# Interface mutations in a minibinder against a Lactococcus DUF2508 protein

Target, a DUF2508 domain-containing protein from Lactococcus: MSRQEENQKRREYSDRLRQHIASRLNLPECQELRLKIDCLCSRHYAPDSEEARQYIEKAKNYNVKRRLHFIRLYQKRYDELLYKGWEG

Starting minibinder, 68 residues: SNYSDELFEILIDALEDFIDDIENGKISKKESIKAAKKMIKKVAKEGRGVVAKDYLDLLEDLLEELED

The two are predicted to dock like this:
């Protein structure tokens, strides 16, 4: 296999993965998880939706350790949902 | 981008280790406040983009918790 053919296969794989992820970003559960992660990462985030405002209020008394716990939990689930159905 | 996501994970791991060290008594409250201030100064000087801003927010909140 030539270097040019290897590079083309690598580009095609990356394009397919990016397309798969992009198709899943708008799923409601993915959008909800992204919102929660963003709200937890920045306490000073100005909410641009009622859902964000409600979650910021729910989480307002979390200490940093609890914020980090939920960031990890939601990021793990988010990644699982984005890659679901990916065959490589 | 992928670089930013991977860097943020590394920084979160370090922050959790720091918090664990404080809770397990491996560093004193006084030394933890000094370390947090040093980490804030370093990230504020060297950090770039959204990842650094989010990390500073977490560090500054932790410092406030330690000083209370």
């Amino acid at each position: 296999m030539s270097r040019q053919e290897e590079n083309q296969k690598r580009r095609e794989y990356s394009d397919r993965l990016r397309q798969h992820i992009a198709s899943r970003l708008n799923l409601p559960e993915c959008q909800e998880l992204r919102l929660k992660i963003d709200c937890l990462c920045s306490r000073h985030y100005a909410p641009d939706s009622e859902e964000a405002r409600q979650y910021i209020e729910k989480a307002k008394n979390y200490n940093v350790k609890r914020r980090l716990h939920f960031i990890r939990l939601y990021q793990k689930r988010y990644d699982e949902l984005l890659y679901k159905g990916w065959e490589g | 981008s992928n670089y930013s996501d991977e860097l943020f994970e590394i920084l979160i791991d370090a922050l959790e280790d720091f918090i664990d060290d404080i809770e397990n008594g491996k560093i004193s409250k006084k030394e933890s406040i000094k370390a947090a201030k040093k980490m804030i100064k370093k990230v504020a000087k060297e950090g770039r983009g959204v990842v650094a801003k989010d990390y500073l927010d977490l560090l500054e909140d932790l410092l406030e918790e330690l000083e209370d």

The site comprised two helical stretches of the target, R34 to C41 and V64 to D79, and the loop residues S42, R43 and N63. It combined nonpolar side chains (I37, C41, V64, L68, I71) with basic ones, including R43, K65, R67 and R72. Helices 1 and 3 of the starting binder lay against this surface.

All structures and binding changes described here were predicted by a computational model, not observed experimentally. Each step mutated the best design so far, called the template, and was compared with it.

## 1. D5S and D54K

The variant carrying D5S and D54K outperformed the starting design in silico and became the template. On binder helix 3, K54 kept the aspartate's contact with target C41 and added a salt bridge to target D38, despite the nearby positive charge of R34. On helix 1, S5 grazed target Q75 and D79, whereas D5 had lacked a steady partner. The pose also shifted, bringing binder F8 against target I71 and binder L58 against target C41. Better charge matching may have helped, but neither mutation was tested alone.

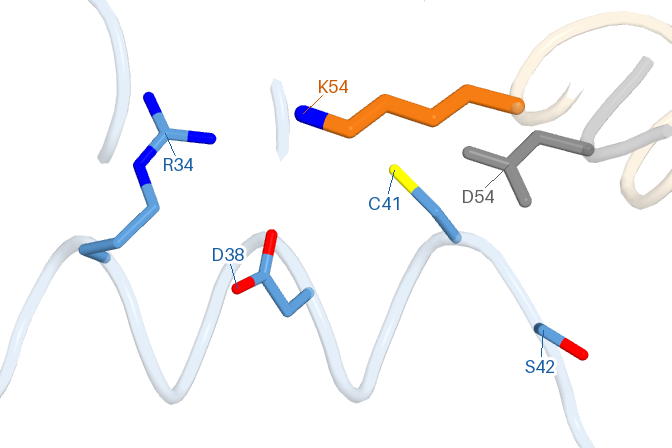
Binder mutation D54K, with the old side chain in gray, the new one in orange, and target R34, D38, C41 and S42 in blue. Throughout, dashed lines are the polar contacts of just the one model drawn; a bond that most other predictions lack is treated as absent in the text.

## 2. S5Q and L58W

Together, S5Q and L58W were computed to be strongly unfavorable. Binder L58, on helix 3, had nestled among target C41, L68 and I71, while S5 made only glancing contacts. The variant could not be placed reliably, so its contacts were unknown, although tryptophan was plausibly too bulky for the leucine's space.

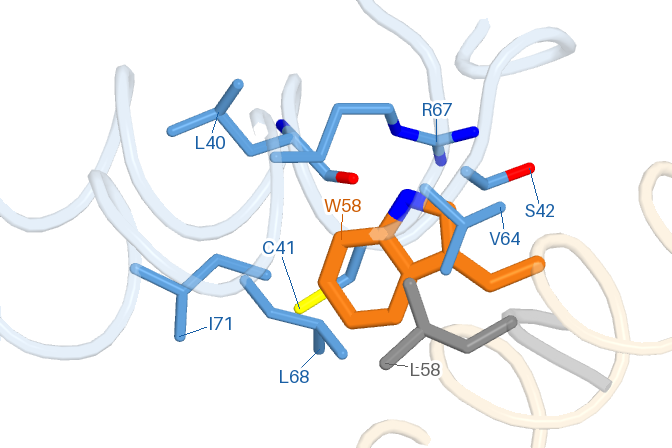
L58W, with the variant laid onto the template's pose, near target C41, V64, L68 and I71.

## 3. D57T and D61Q

D57T and D61Q, both on helix 3, left predicted binding about the same, and the template was retained. T57 touched target S42 as the aspartate had. Q61 exchanged a salt bridge with target R67 for hydrogen bonds to R67 and the backbone of target Y62. Binder L58 and L62 lost contact with target L68 and V64, respectively, so gains and losses may have cancelled.

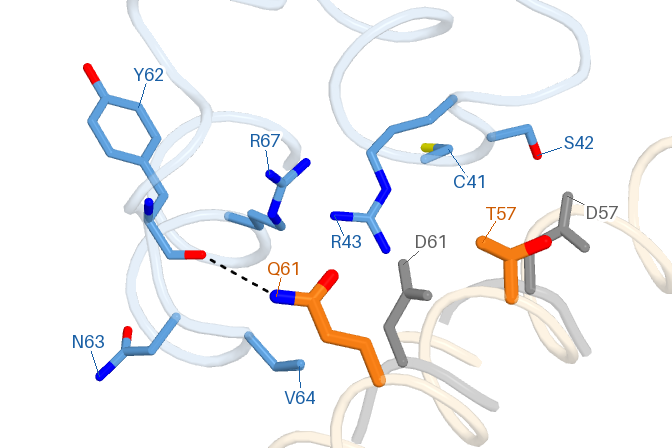
D61Q and D57T beside target S42, R43, Y62, V64 and R67.

## 4. E65V

E65V was predicted to destabilize the complex severely. Near the end of binder helix 3, E65 had rested against target N63 and V64, hydrogen-bonded to the V64 backbone and formed a salt bridge with target R43. A valine side chain can make neither polar interaction, which may explain why no dependable pose emerged.

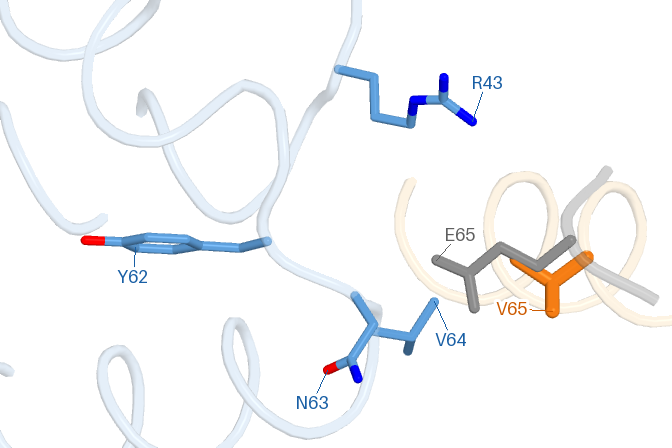
E65V with target R43, Y62, N63 and V64.

## 5. E23D and D61E

With E23D and D61E, the design came out behind in the prediction. The shorter D23, on helix 1, kept its salt bridge to target K65 but no longer lay against that side chain. The longer E61 paired with target R43 as well as R67. Meanwhile, binder F8 and L58 both lost target I71, and L58 also lost C41, suggesting that preserving charge was not enough to preserve the nonpolar fit.

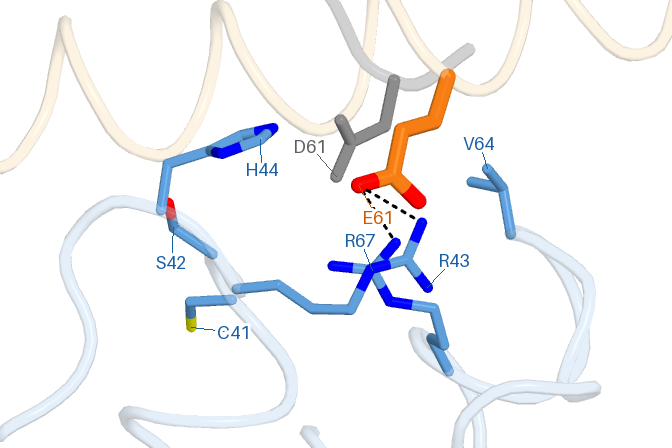
D61E near target R43, V64 and R67.

## 6. D57S and D61T

D57S combined with D61T was computed to be favorable, and both entered the template. S57 stayed against target S42. T61 gave up the salt bridge to target R67 but touched R43 and V64, while binder I19 moved from target K65 to V64. Small neutral side chains evidently could be accommodated beside the target loop, though the contacts did not clearly explain the gain.

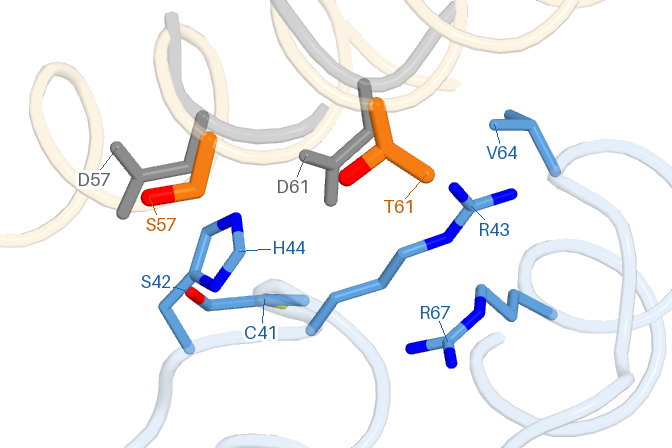
D61T and D57S alongside target S42, R43, V64 and R67.

## 7. L15Y and E65S

The L15Y and E65S variant underperformed in silico. On helix 1, Y15 maintained the leucine's contact with target L68. S65 only brushed target R43, losing the glutamate's salt bridge and its hold on target N63 and V64. Salt bridges to target K65 and D38 also disappeared. Serine was probably too short to replace glutamate, although the tyrosine may have contributed.

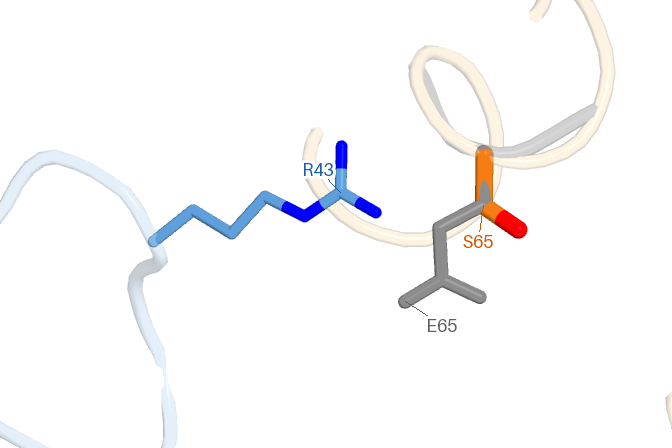
E65S near target R43, with the old binder laid onto the new pose.

## 8. S57Y and L58I

S57Y and L58I put the design far behind in the prediction. Y57 spread from target S42 onto C41 and R43. I58 retained only target L68, losing I71 and both the packing and the backbone hydrogen bond with C41. The β-branched isoleucine may have fitted poorly, or the adjacent tyrosine may have displaced it.

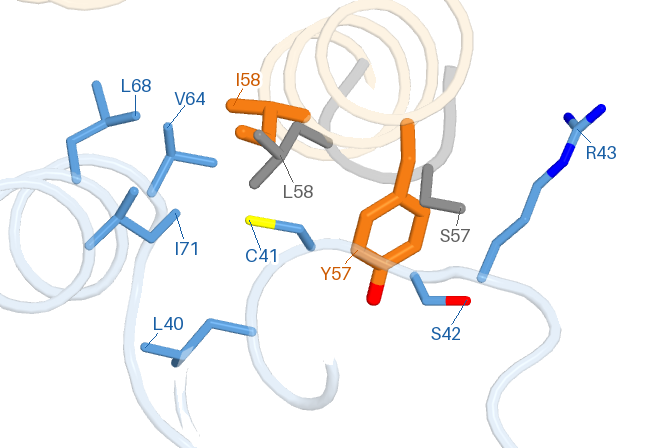
L58I and S57Y among target C41, S42, R43, L68 and I71.

## 9. E16I and T61D

E16I and T61D were predicted to stabilize the complex and were carried forward. On helix 1, E16 had touched target L68 and formed a salt bridge with R72, whereas I16 lay across L68, H69 and R72. Restoring binder D61 recovered the salt bridge to target R67. Binder I12 also reached target I71, and binder S57 hydrogen-bonded to the target C41 backbone. Broader nonpolar coverage, the recovered ion pair or both could account for the gain.

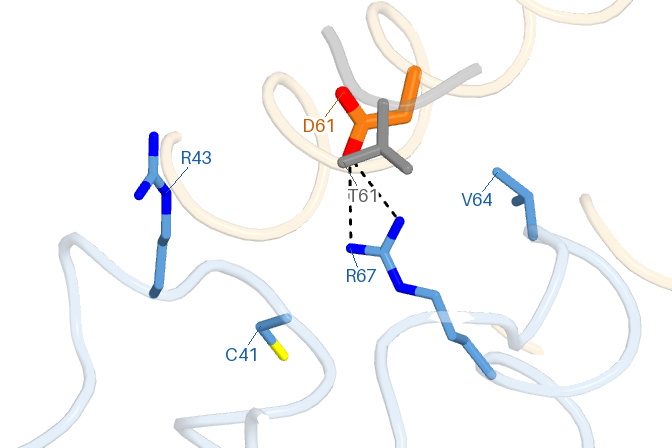
T61D facing target C41, R43, V64 and R67.

## 10. E65L

On its own, E65L was computed to be highly unfavorable. Leucine still touched target V64 but lost N63 and the hydrogen bond to the V64 backbone. Taken with E65V, this suggested that the position needed a hydrogen-bond acceptor with sufficient reach, for which nonpolar contact was no substitute.

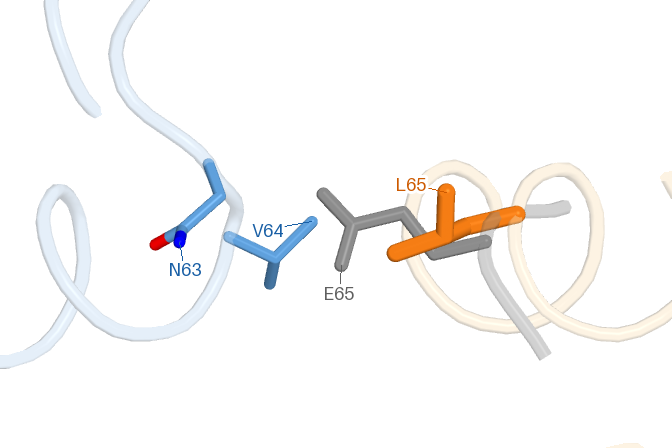
E65L next to target N63 and V64.

## 11. I12M and I16L

Introducing I12M and I16L on helix 1 gave a variant that underperformed in silico. The two isoleucines had together covered target L68, H69, I71 and R72, but their replacements reached only L68. Binder L58 also lost target L68. Since both new residues were hydrophobic, side-chain shape appeared to matter at one or both positions.

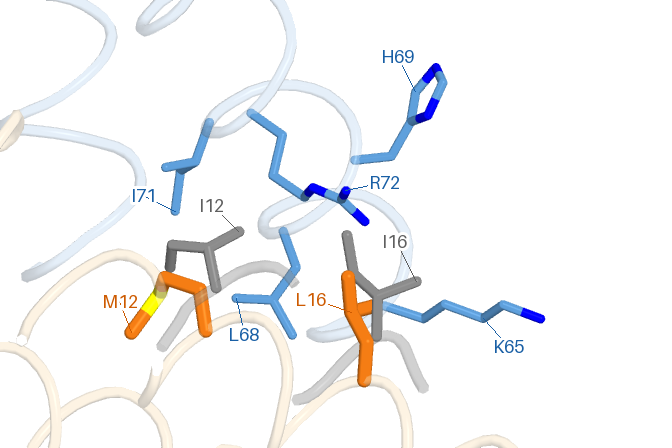
I16L and I12M opposite target L68, H69, I71 and R72.

## 12. E9K

The charge reversal E9K came out ahead in the prediction and joined the template. On helix 1, E9 had touched target Q75 while sitting near the negative charge of target D79. Lysine kept the Q75 contact and replaced that likely repulsion with a salt bridge, the simplest explanation for the gain. Binder F8 also reached target I37, although binder E6 now lay close to target D79.

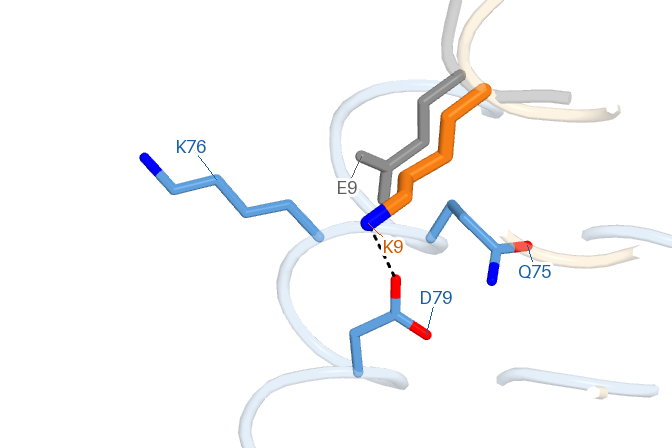
E9K with target Q75, K76 and D79.

## 13. I16T and L58Q

I16T paired with L58Q was predicted to destabilize the complex greatly. Binder I16 and L58 had both rested on target L68, one from each contacting helix. No reliable pose was obtained for the variant, but polar side chains were presumably ill suited to covering this nonpolar patch.

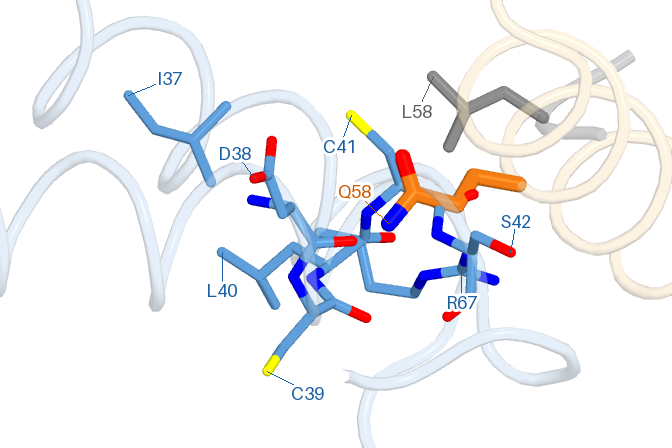
L58Q, with the variant superimposed on the template's pose, near target I37, L40, C41 and R67.

## 14. L15E

L15E was computed to be roughly neutral and was not adopted. Glutamate touched target L68 just as leucine had, presumably through its methylene groups, and no other contacts changed. Binder position 15 thus seemed to tolerate a charge despite its nonpolar partner.

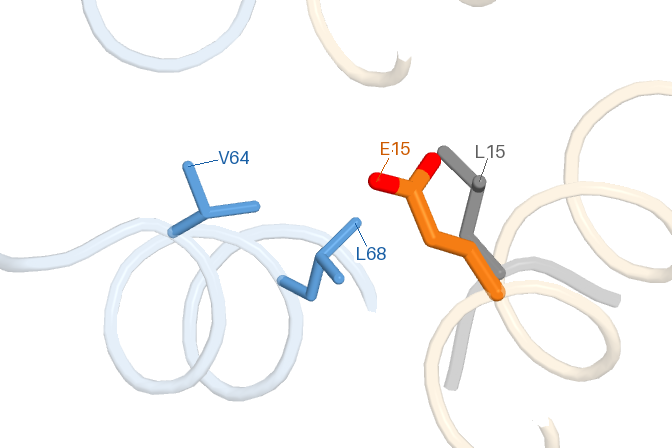
L15E beside target V64 and L68.

## 15. L58Y

The single mutation L58Y underperformed by a wide margin in silico. Tyrosine retained target C41, L68 and I71, reached R67 and hydrogen-bonded to the backbone of target L40, while binder F8 lost target I37. These contacts did not explain so large a decline. The ring may have crowded a space better matched to leucine.

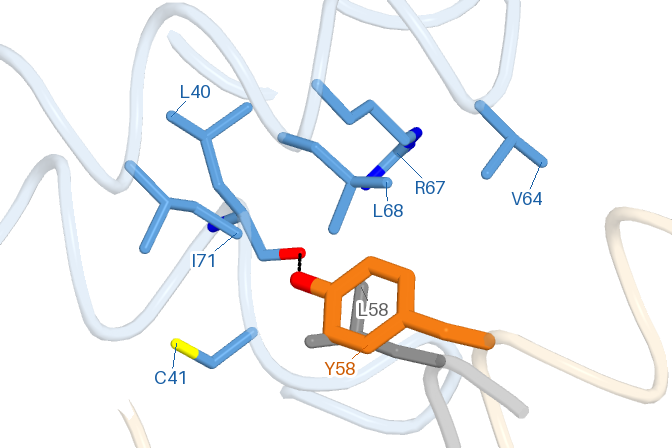
L58Y among target L40, C41, R67, L68 and I71.

## 16. F8I and L62M

F8I and L62M were jointly computed to be unfavorable. On helix 1, F8 had spanned target I37, C41, I71 and Q75, whereas I8 reached only Q75. On helix 3, M62 merely skimmed target V64, where leucine had been seated. Either loss of nonpolar contact could have been responsible, and new salt bridges to target K65 and R43 did not make up the difference.

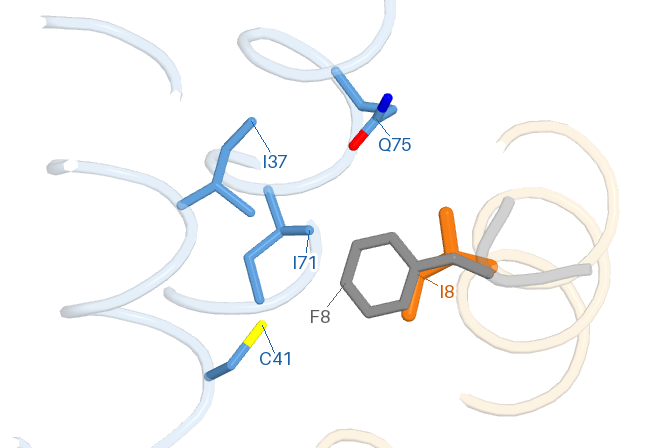
F8I with target I37, C41, I71 and Q75.

## 17. I16E and L58Y

The combination of I16E and L58Y came out far behind in the prediction. The template's I16 and L58 had covered the target surface around L68, but the variant's placement was too uncertain to assign contacts. L58Y alone had already caused a large predicted loss, so any added cost of restoring E16 was unresolved.

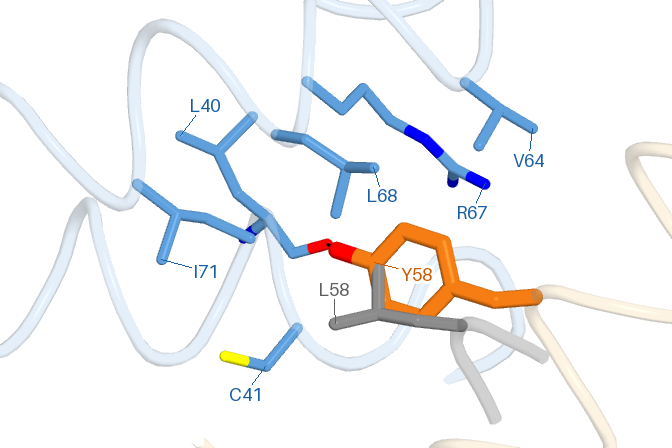
L58Y in the double mutant, with target C41, V64, L68 and I71.

## 18. F8K

F8K was predicted to destabilize the complex. Lysine made no persistent target contact where phenylalanine had bridged the two target helices. The neighboring binder K9 also lost target Q75 and its salt bridge to D79. A flexible, charged side chain was apparently a poor replacement for the ring on this largely nonpolar surface.

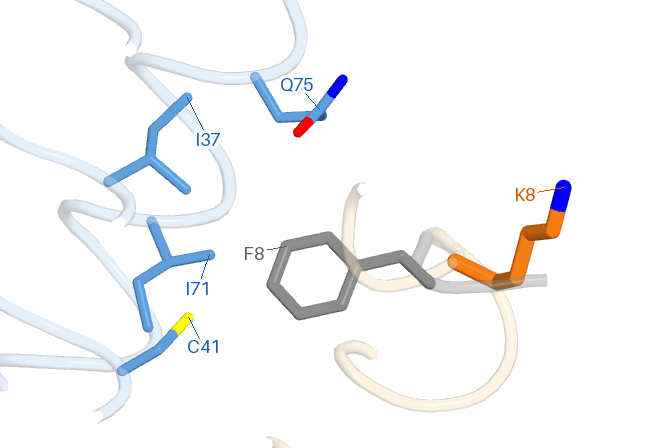
F8K opposite target I37, C41, I71 and Q75.

## 19. F8T and D61Y

With F8T and D61Y, the design heavily underperformed in silico. Of the phenylalanine's partners, T8 kept only target Q75. Y61 lay against target R43, V64 and R67, with a hydrogen bond to R67 in place of the salt bridge. The loss at binder position 8 resembled that seen with isoleucine, but the two mutations' effects could not be separated.

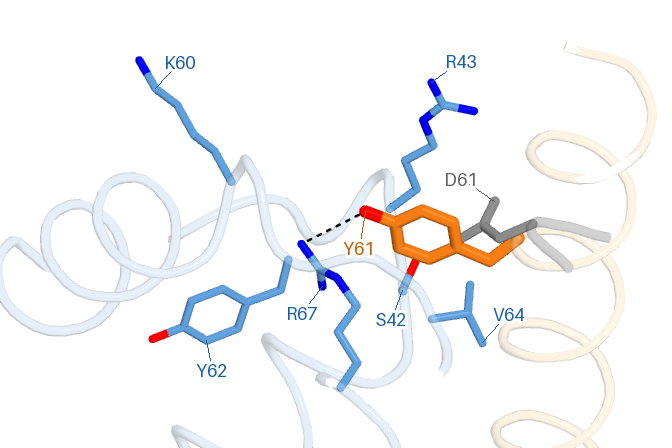
D61Y near target R43, Y62, V64 and R67.

## The best design and what the target favored

The best design was the template from step 12, which carried D5S, E9K, E16I, D54K and D57S, with position 61 returned to aspartate. It came out far ahead of the start in the prediction, and its interface was modelled with confidence.

Final sequence: SNYSSELFKILIDALIDFIDDIENGKISKKESIKAAKKMIKKVAKEGRGVVAKKYLSLLEDLLEELED

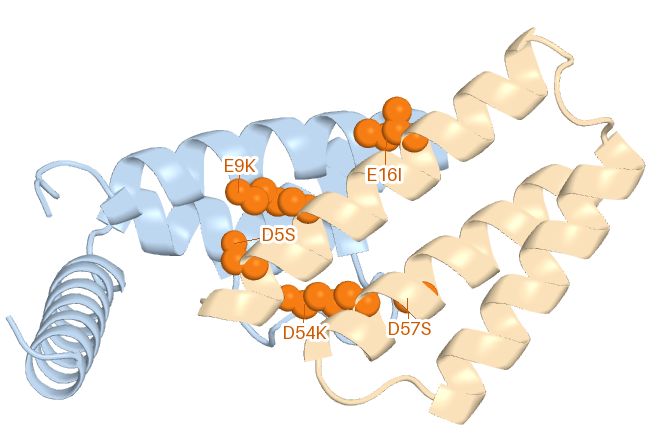
The final complex, with the target in pale blue, the binder in pale orange and side chains differing from the start as orange spheres.

The predictions favored a closely fitted nonpolar core. Binder L58 sat against target C41, L68 and I71, and the ring of binder F8 covered target I37, C41, I71 and Q75. Isoleucines at binder positions 12 and 16 extended this core around target L68 and R72.

Around the core, they favored polar side chains matched to their local partners. The clearest cases were glutamate at binder position 65, which reached the target V64 backbone, and lysine at position 9, opposite target D79. Binder D13, E23, K54 and D61 paired with target R72, K65, D38 and R67, respectively, and serines at binder positions 5 and 57 supplied hydrogen bonds, although none of these was tested in isolation. Position 15 tolerated glutamate, and position 61 accepted glutamine or threonine in paired mutations.

The predictions argued against removing the ring at binder position 8, placing a short or nonpolar residue at 65, or replacing L58 with an aromatic, β-branched or polar residue, though only tyrosine was tested alone there. Additional hydrogen bonds or peripheral salt bridges did not rescue variants in which F8 or L58 had been replaced.